# Shaping a nanobody interface against a Marinobacterium carrier domain

The starting design is a 126-residue nanobody (VHH) that has no reliably predicted way of sitting on its target, a carrier domain-containing protein from Marinobacterium. The target sequence may cover just one domain of that protein.

Target: MNETAKNSEQILAILKRELGNIAPEADLDALEPSLDVREELDIDSFDFVRYIAAVCETLETDVPEQDYIEFSTLERAQRYLLR

Starting nanobody: EVQLQASGGGLVQAGGSLRLSCAASGRTSSIIASAWFRQAPGKEREFVTAILSNGTSGSYTDSVKGRFTISRDNAKNTVYLEMNSLKPEDTAVYYCATQSSLYDSSLGRYVFNDYWGQGTQVTVSS

The two are predicted to dock like this:
């Protein structure tokens, strides 16, 4: 019945696309998924929120503020969004 | 609808200190991040610092690290910028900005909006 499950690869691609819109000079294919994107890409808190907002809009989903920390790495964000 | 009022600017001697305030009104519970930007004459507006509504601060632009501190008083819906060891190069109009998130039931999702205050002038004399 519930069957449109987002797959892990699709979510990662969306995360990388939206992060690239905030940090267009970044080599996102070289970014290790376990590293903190704010530190690795030198993005500020305002840009970090814009990244999360863009992901939420693309996926038509909600992320409450208390869960923003889950977006600190690509790996954590991917895992969070699969739930 | 969030309205922002920045204040606390003025004239100060080099080496001095100022504290800027950004008071928010309206739908303040929707605010998820606040930031300070500045614009010196003849230059583009530049990011200074930001803070999330949960109190976590973001990065600071290099020229202000160790001298400026952002903080938040949620009870007053006010964000502060503490500026110490001021230099003539810090002379600018300082703007506060917020990002808000509200659930739109007609769209079935959250909508994000940016709001900007009018600037407050900071002038640092040598």
């Amino acid at each position: 019945m519930n069957e449109t499950a987002k797959n892990s690869e699709q979510i990662l691609a969306i995360l990388k696309r939206e992060l690239g819109n905030i940090a267009p000079e970044a080599d996102l294919d070289a970014l290790e998924p376990s590293l903190d994107v704010r530190e690795e890409l030198d993005i500020d808190s305002f840009d970090f929120v814009r990244y999360i907002a863009a992901v939420c809009e693309t996926l038509e989903t909600d992320v409450p503020e208390q869960d923003y920390i889950e977006f600190s790495t690509l790996e954590r964000a991917q895992r969070y969004l699969l739930r | 609808e969030v309205q922002l009022q920045a204040s606390g600017g003025g004239l100060v001697q080099a080496g001095g200190s100022l504290r800027l305030s950004c008071a928010a009104s309206g739908r303040t519970s929707s605010i998820i991040a606040s930031a300070w930007f500045r614009q010196a004459p003849g230059k583009e507006r530049e990011f200074v610092t930001a803070i999330l509504s949960n109190g976590t601060s973001g990065s600071y632009t290099d020229s202000v690290k160790g001298r400026f501190t952002i903080s938040r008083d949620n009870a007053k819906n006010t964000v502060y910028l503490e500026m110490n060891s001021l230099k003539p190069e810090d002379t600018a109009v300082y703007y506060c900005a917020t990002q808000s998130s509200l659930y739109d039931s007609s769209l079935g999702r959250y909508v994000f909006n940016d709001y900007w205050g009018q600037g407050t002038q900071v002038t640092v004399s040598s």

All structures and binding effects described here are computed, not measured in a laboratory. Residues are numbered sequentially along each chain, without an antibody numbering scheme. Each variant is made from the best design so far, the incumbent, and compared with it.

## The binding loops

The first variant is A50N+Q99D+R109V, in CDR2 and CDR3. Without a settled pose, the original residues have no assignable partners. One would expect this variant to bind more weakly than the incumbent, and it is dropped. Its own placement is also uncertain, so contacts offer no explanation.

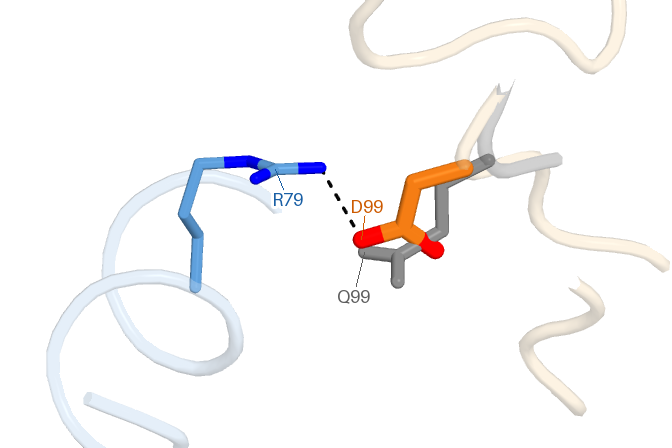
Q99D is shown near target R79, with the old binder laid onto the new pose, the old side chain gray, the new one orange and the target blue. Only one of the repeated predictions is pictured each time, with dashes for its possible hydrogen bonds; some don't hold up in repeat predictions, and the text doesn't count them.

L52E+S59R+Y110W adds opposite charges to CDR2 and enlarges a CDR3 ring, again at positions without known partners. The complex is predicted to form less readily. No dependable pose emerges to show why, and the starting design stays.

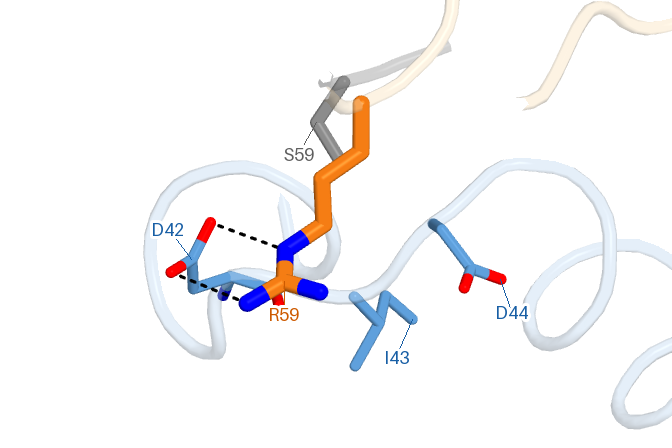
S59R is shown with target D42, I43 and D44.

R109E reverses a single CDR3 charge. Its computed effect on binding is negative, so it is discarded. The pose remains unresolved, although extra negative charge plausibly suits this acidic target poorly.

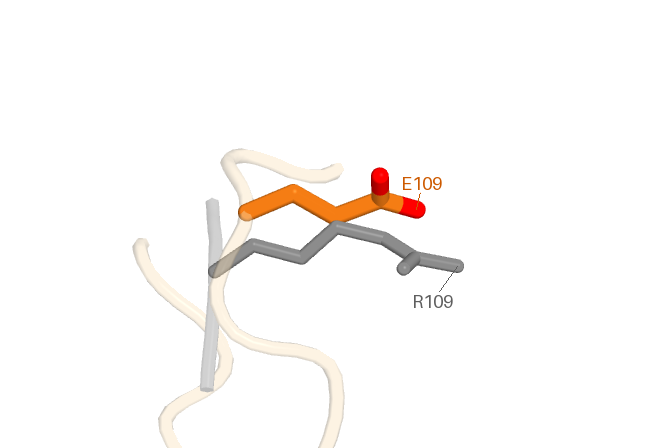
R109E is shown with the old binder laid onto the new pose and no target residue close enough to draw.

T98R+Y103V+Y110G adds an arginine to CDR3 and removes two aromatic rings. One would expect weaker binding, and the incumbent stands. With neither design reliably placed, the cause is unknown.

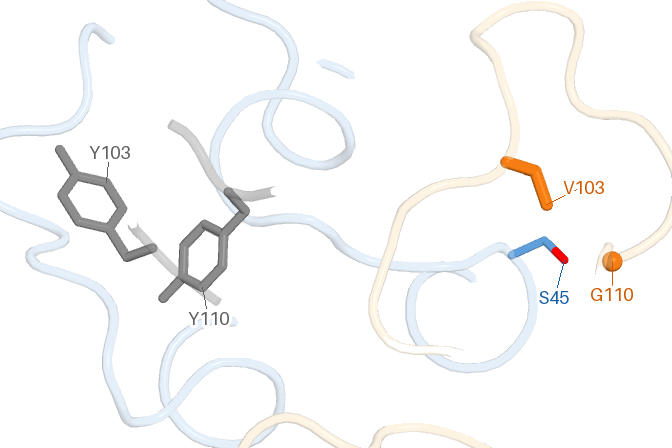
Y103V and Y110G are shown with target S45, the old binder laid onto the new pose.

S34M+N54L replaces polar residues in CDR1 and CDR2 with hydrophobic ones. The complex is predicted to form about as readily as before, and the mutations are not kept. L54 lies against target E65 and Q66, with a backbone hydrogen bond to E65, while M34 finds no lasting partner. Identifiable contacts do not by themselves make a better design.

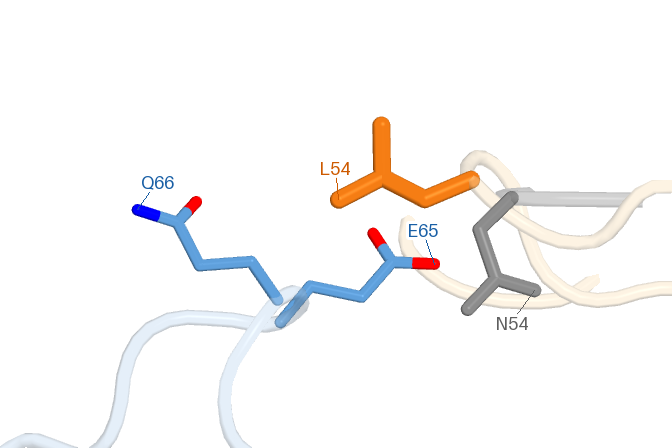
N54L is shown with target E65 and Q66.

## CDR3 and the surface around target F46

Q99L+Y110K+D114T changes three CDR3 residues, none with an established contact. The modelled effect on binding is strongly positive, and this variant becomes the incumbent.

L99 now rests against target F46, V49 and R50, T114 also meets F46, and K110 forms a salt bridge with target D62. Leucine probably covers this nonpolar patch better than glutamine, while threonine avoids placing a carboxylate beside the aromatic ring. Because the mutations arrive together, none can take sole credit.

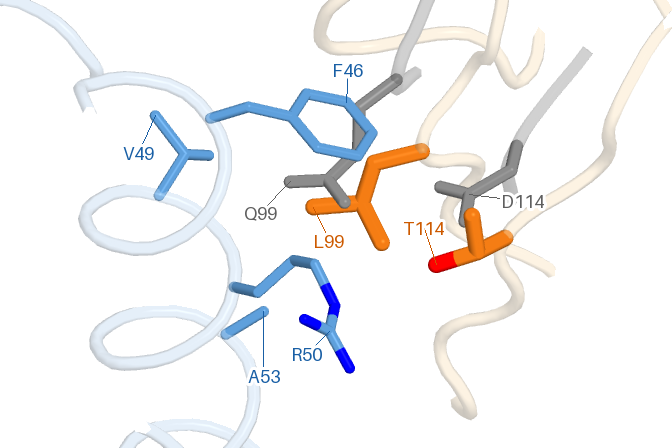
Q99L and D114T are shown with target F46, V49, R50 and A53.

S34L+A35F enlarges two CDR1 residues: S34 grazes target F46, and A35 sits against it. One would expect much weaker binding, and the variant is rejected. The nanobody no longer has a dependable pose, suggesting that the added bulk crowds the space F46 occupies.

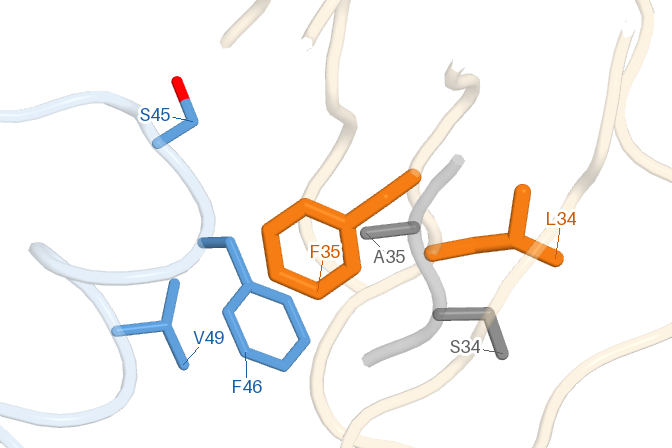
A35F and S34L are shown with target S45, F46 and V49.

R109K keeps the positive charge of a residue that only brushes target E57. The complex is predicted to form more readily, and the mutation is carried forward. K109 lies against target E60, and binder I32 gains contact with target V49. Lysine's slimmer tip may fit this acidic edge better, a reading consistent with the earlier setbacks of the glutamate and valine variants.

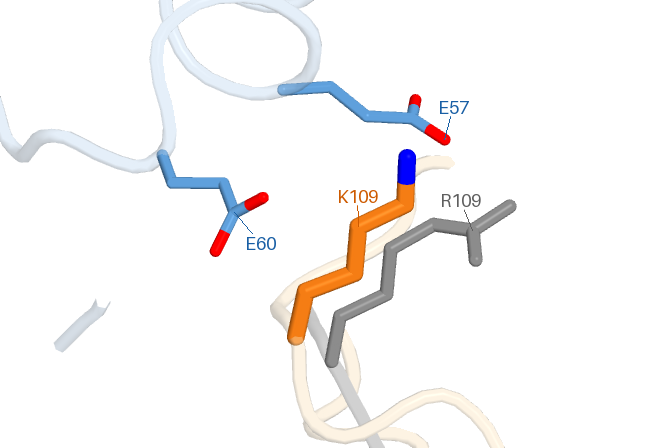
R109K is shown with target E57 and E60.

## CDR2 between target S45 and E65

In S34T+L52F+G58S, the old L52 contacts target Y68, while S34 and G58 lightly touch target F46 and S45, respectively. The predicted effect is strongly negative, and the incumbent stays.

F52 meets target V49 instead, S58 hydrogen-bonds to S45, and T34 has no steady partner. Binder A50 loses F46, and the backbone hydrogen bonds of binder N54 to target E65 and binder S59 to S45 disappear. The larger ring may displace CDR2, though its role is not isolated.

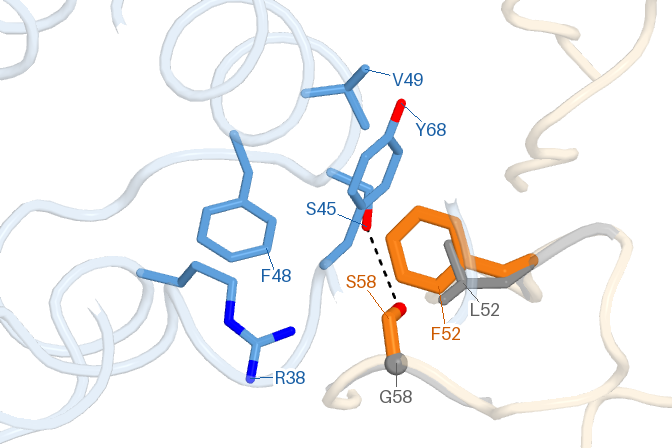
L52F and G58S are shown with target R38, S45, F48, V49 and Y68, the old binder laid onto the new pose.

N54S+G58L shortens an asparagine that touches and hydrogen-bonds to target E65, and fills out the glycine beside target S45. One would expect tighter binding, and the pair joins the incumbent.

S54 retains a hydrogen bond to E65, and L58 leans on S45. Within the binder, L52 gains contact with E65, T56 hydrogen-bonds to it, and S59 adds a hydrogen bond to S45. Meanwhile S53 gives up its bond to E65 and I32 eases away from target V49. The benefit may come from the whole loop settling differently.

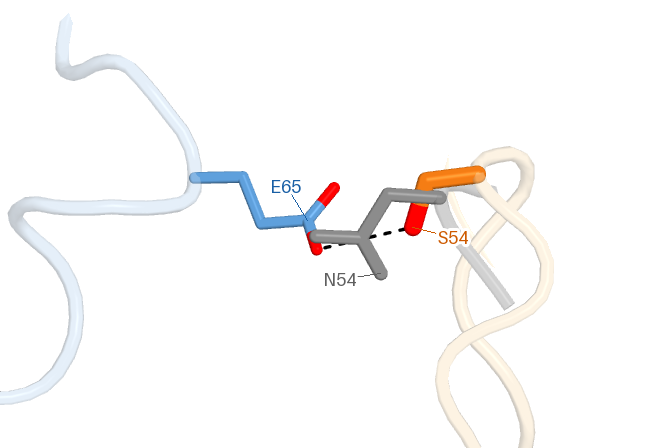
N54S is shown with target E65.

## The pocket for target F46

S34N+A35M+F112P alters two residues beside target F46, along with a phenylalanine that covers target A53 and E57 and makes a backbone hydrogen bond to E57. The complex is predicted to form far less readily, so the variant is dropped.

M35 still reaches F46, but N34 has no stable contact. Binder A33 and F37 lose F46, and binder F47 loses target D44. P112 keeps its neighbours but lacks the hydrogen bond. Methionine may push F46 outward, and proline has no backbone NH to donate; either could contribute.

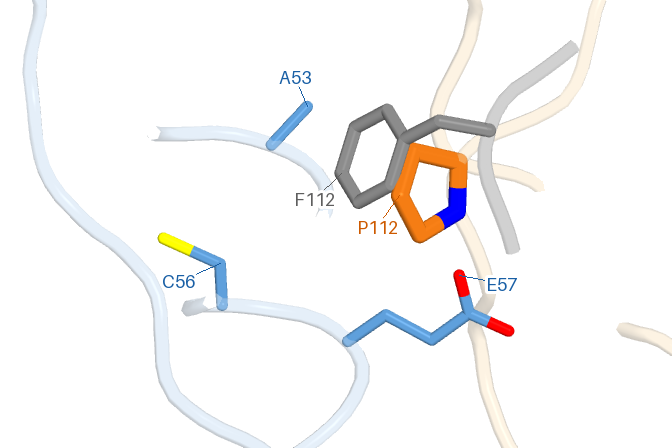
F112P is shown with target A53, C56 and E57.

A33F replaces a methyl group that touches target F46 with an aromatic side chain. The computed effect is strongly negative, and alanine stays. F33 contacts target F46 and V49, but binder A50 and L99 lose F46, and binder T56 loses its bond to E65. This single mutation suggests that a small residue here leaves room for the target's ring to reach the rest of the pocket.

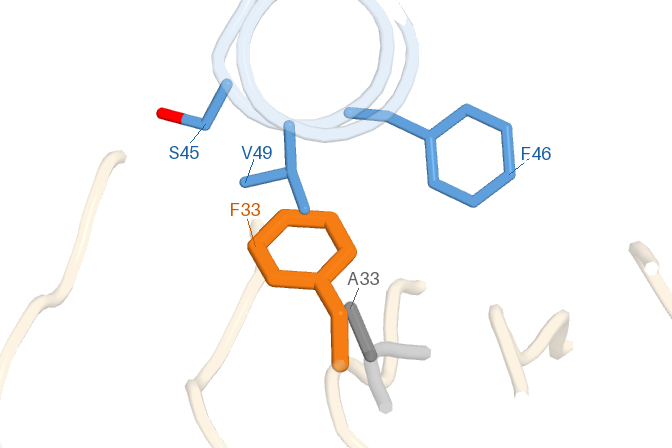
A33F is shown with target S45, F46 and V49.

L58S+A97S puts serines at positions that contact target S45 and F46, respectively. One would expect about equally tight binding, and the incumbent is retained. S97 still meets F46, while S58 has no steady contact. At target E65, binder S54 gains a backbone hydrogen bond as T56 loses its bond. Unless the mutations offset each other, position 97 accepts a hydroxyl and L58 is dispensable.

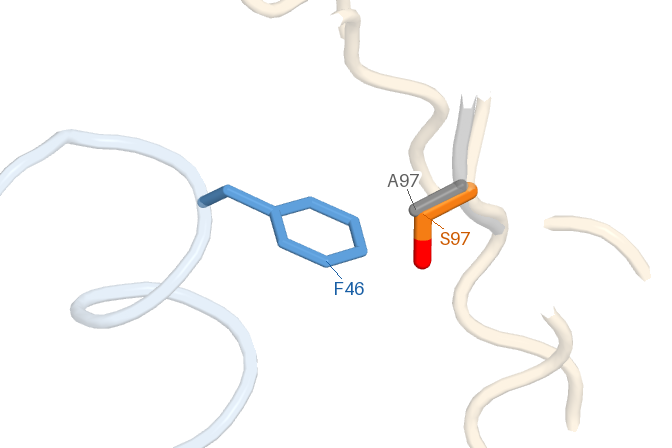
A97S is shown with target F46.

## Along the target helix from V49 to E57

L99Q+K110R+F112Y changes the leucine over target F46, V49 and R50, the lysine paired with target D62, and the ring on target A53 and E57. The complex is predicted to form less readily, and the variant is set aside.

Q99 touches F46, R50 and A53 but not V49, and Y112 additionally reaches target C56. R110 loses the salt bridge and merely skims E57. Binder K109 loses its hydrogen bond to the E57 backbone, and binder V111 also lets go of E57. Poorer charge pairing and nonpolar coverage are both plausible causes.

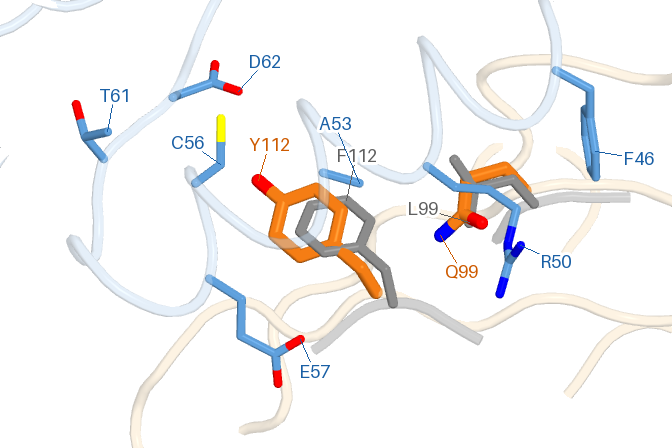
F112Y and L99Q are shown with target F46, R50, A53, C56, E57, T61 and D62.

I32F enlarges a CDR1 residue in glancing contact with target V49 and Y68. The predicted effect is negative, so isoleucine stays. F32 settles against V49 and binder F112 gains target C56, contacts that do not explain the decline.

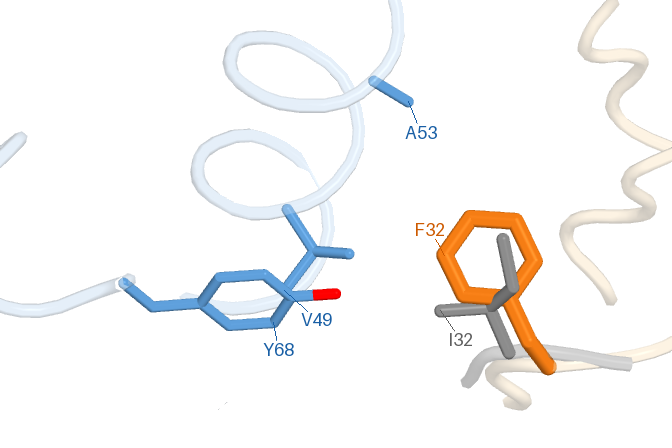
I32F is shown with target V49, A53 and Y68.

F112Y alone adds a hydroxyl to the ring lying on target A53 and E57. One would expect binding about as tight as the incumbent's, and the mutation is not adopted. Y112 preserves those contacts and the backbone hydrogen bond while adding C56. This tolerance points to L99Q, K110R or both as the liability in the earlier triple variant.

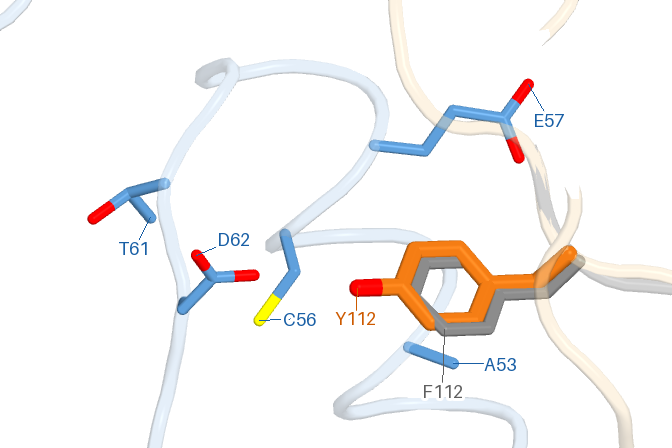
F112Y is shown with target A53, C56, E57, T61 and D62.

## The whole interface

The best design carries N54S+G58L+Q99L+R109K+Y110K+D114T. It is predicted to bind far better than the starting nanobody, with a confidently modelled interface.

Final nanobody: EVQLQASGGGLVQAGGSLRLSCAASGRTSSIIASAWFRQAPGKEREFVTAILSSGTSLSYTDSVKGRFTISRDNAKNTVYLEMNSLKPEDTAVYYCATLSSLYDSSLGKKVFNTYWGQGTQVTVSS

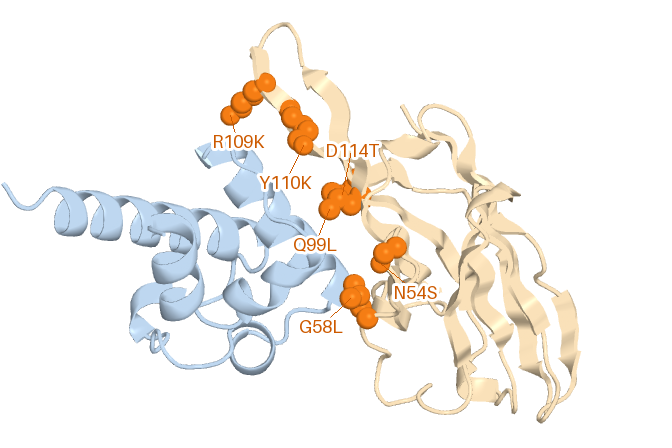
The whole complex is shown with the target pale blue, the binder pale orange and the side chains that differ from the start as orange spheres.

The predictions favor a binder that makes room for target F46. Small residues at binder positions 33, 35, 50 and 97 surround that ring, together with framework F37 and F47, a hydrophobic L99 and an uncharged T114 that also hydrogen-bonds to target R50.

On one flank, they favor binder L52 against target E65 and Y68, with small hydrogen-bonding side chains at 54 and 56 for E65 and at 59 for target S45. On the other, they favor lysines at 109 and 110 facing target E60 and D62, V111 beside target E57, and phenylalanine or tyrosine at 112 over target A53 and E57.

The clearest things to avoid are phenylalanine at 33 or, less severely, at 32, and negative charge at 109. Combined mutations also cast suspicion on bulk at 34, 35 and 52, glutamine at 99, arginine at 110 and proline at 112.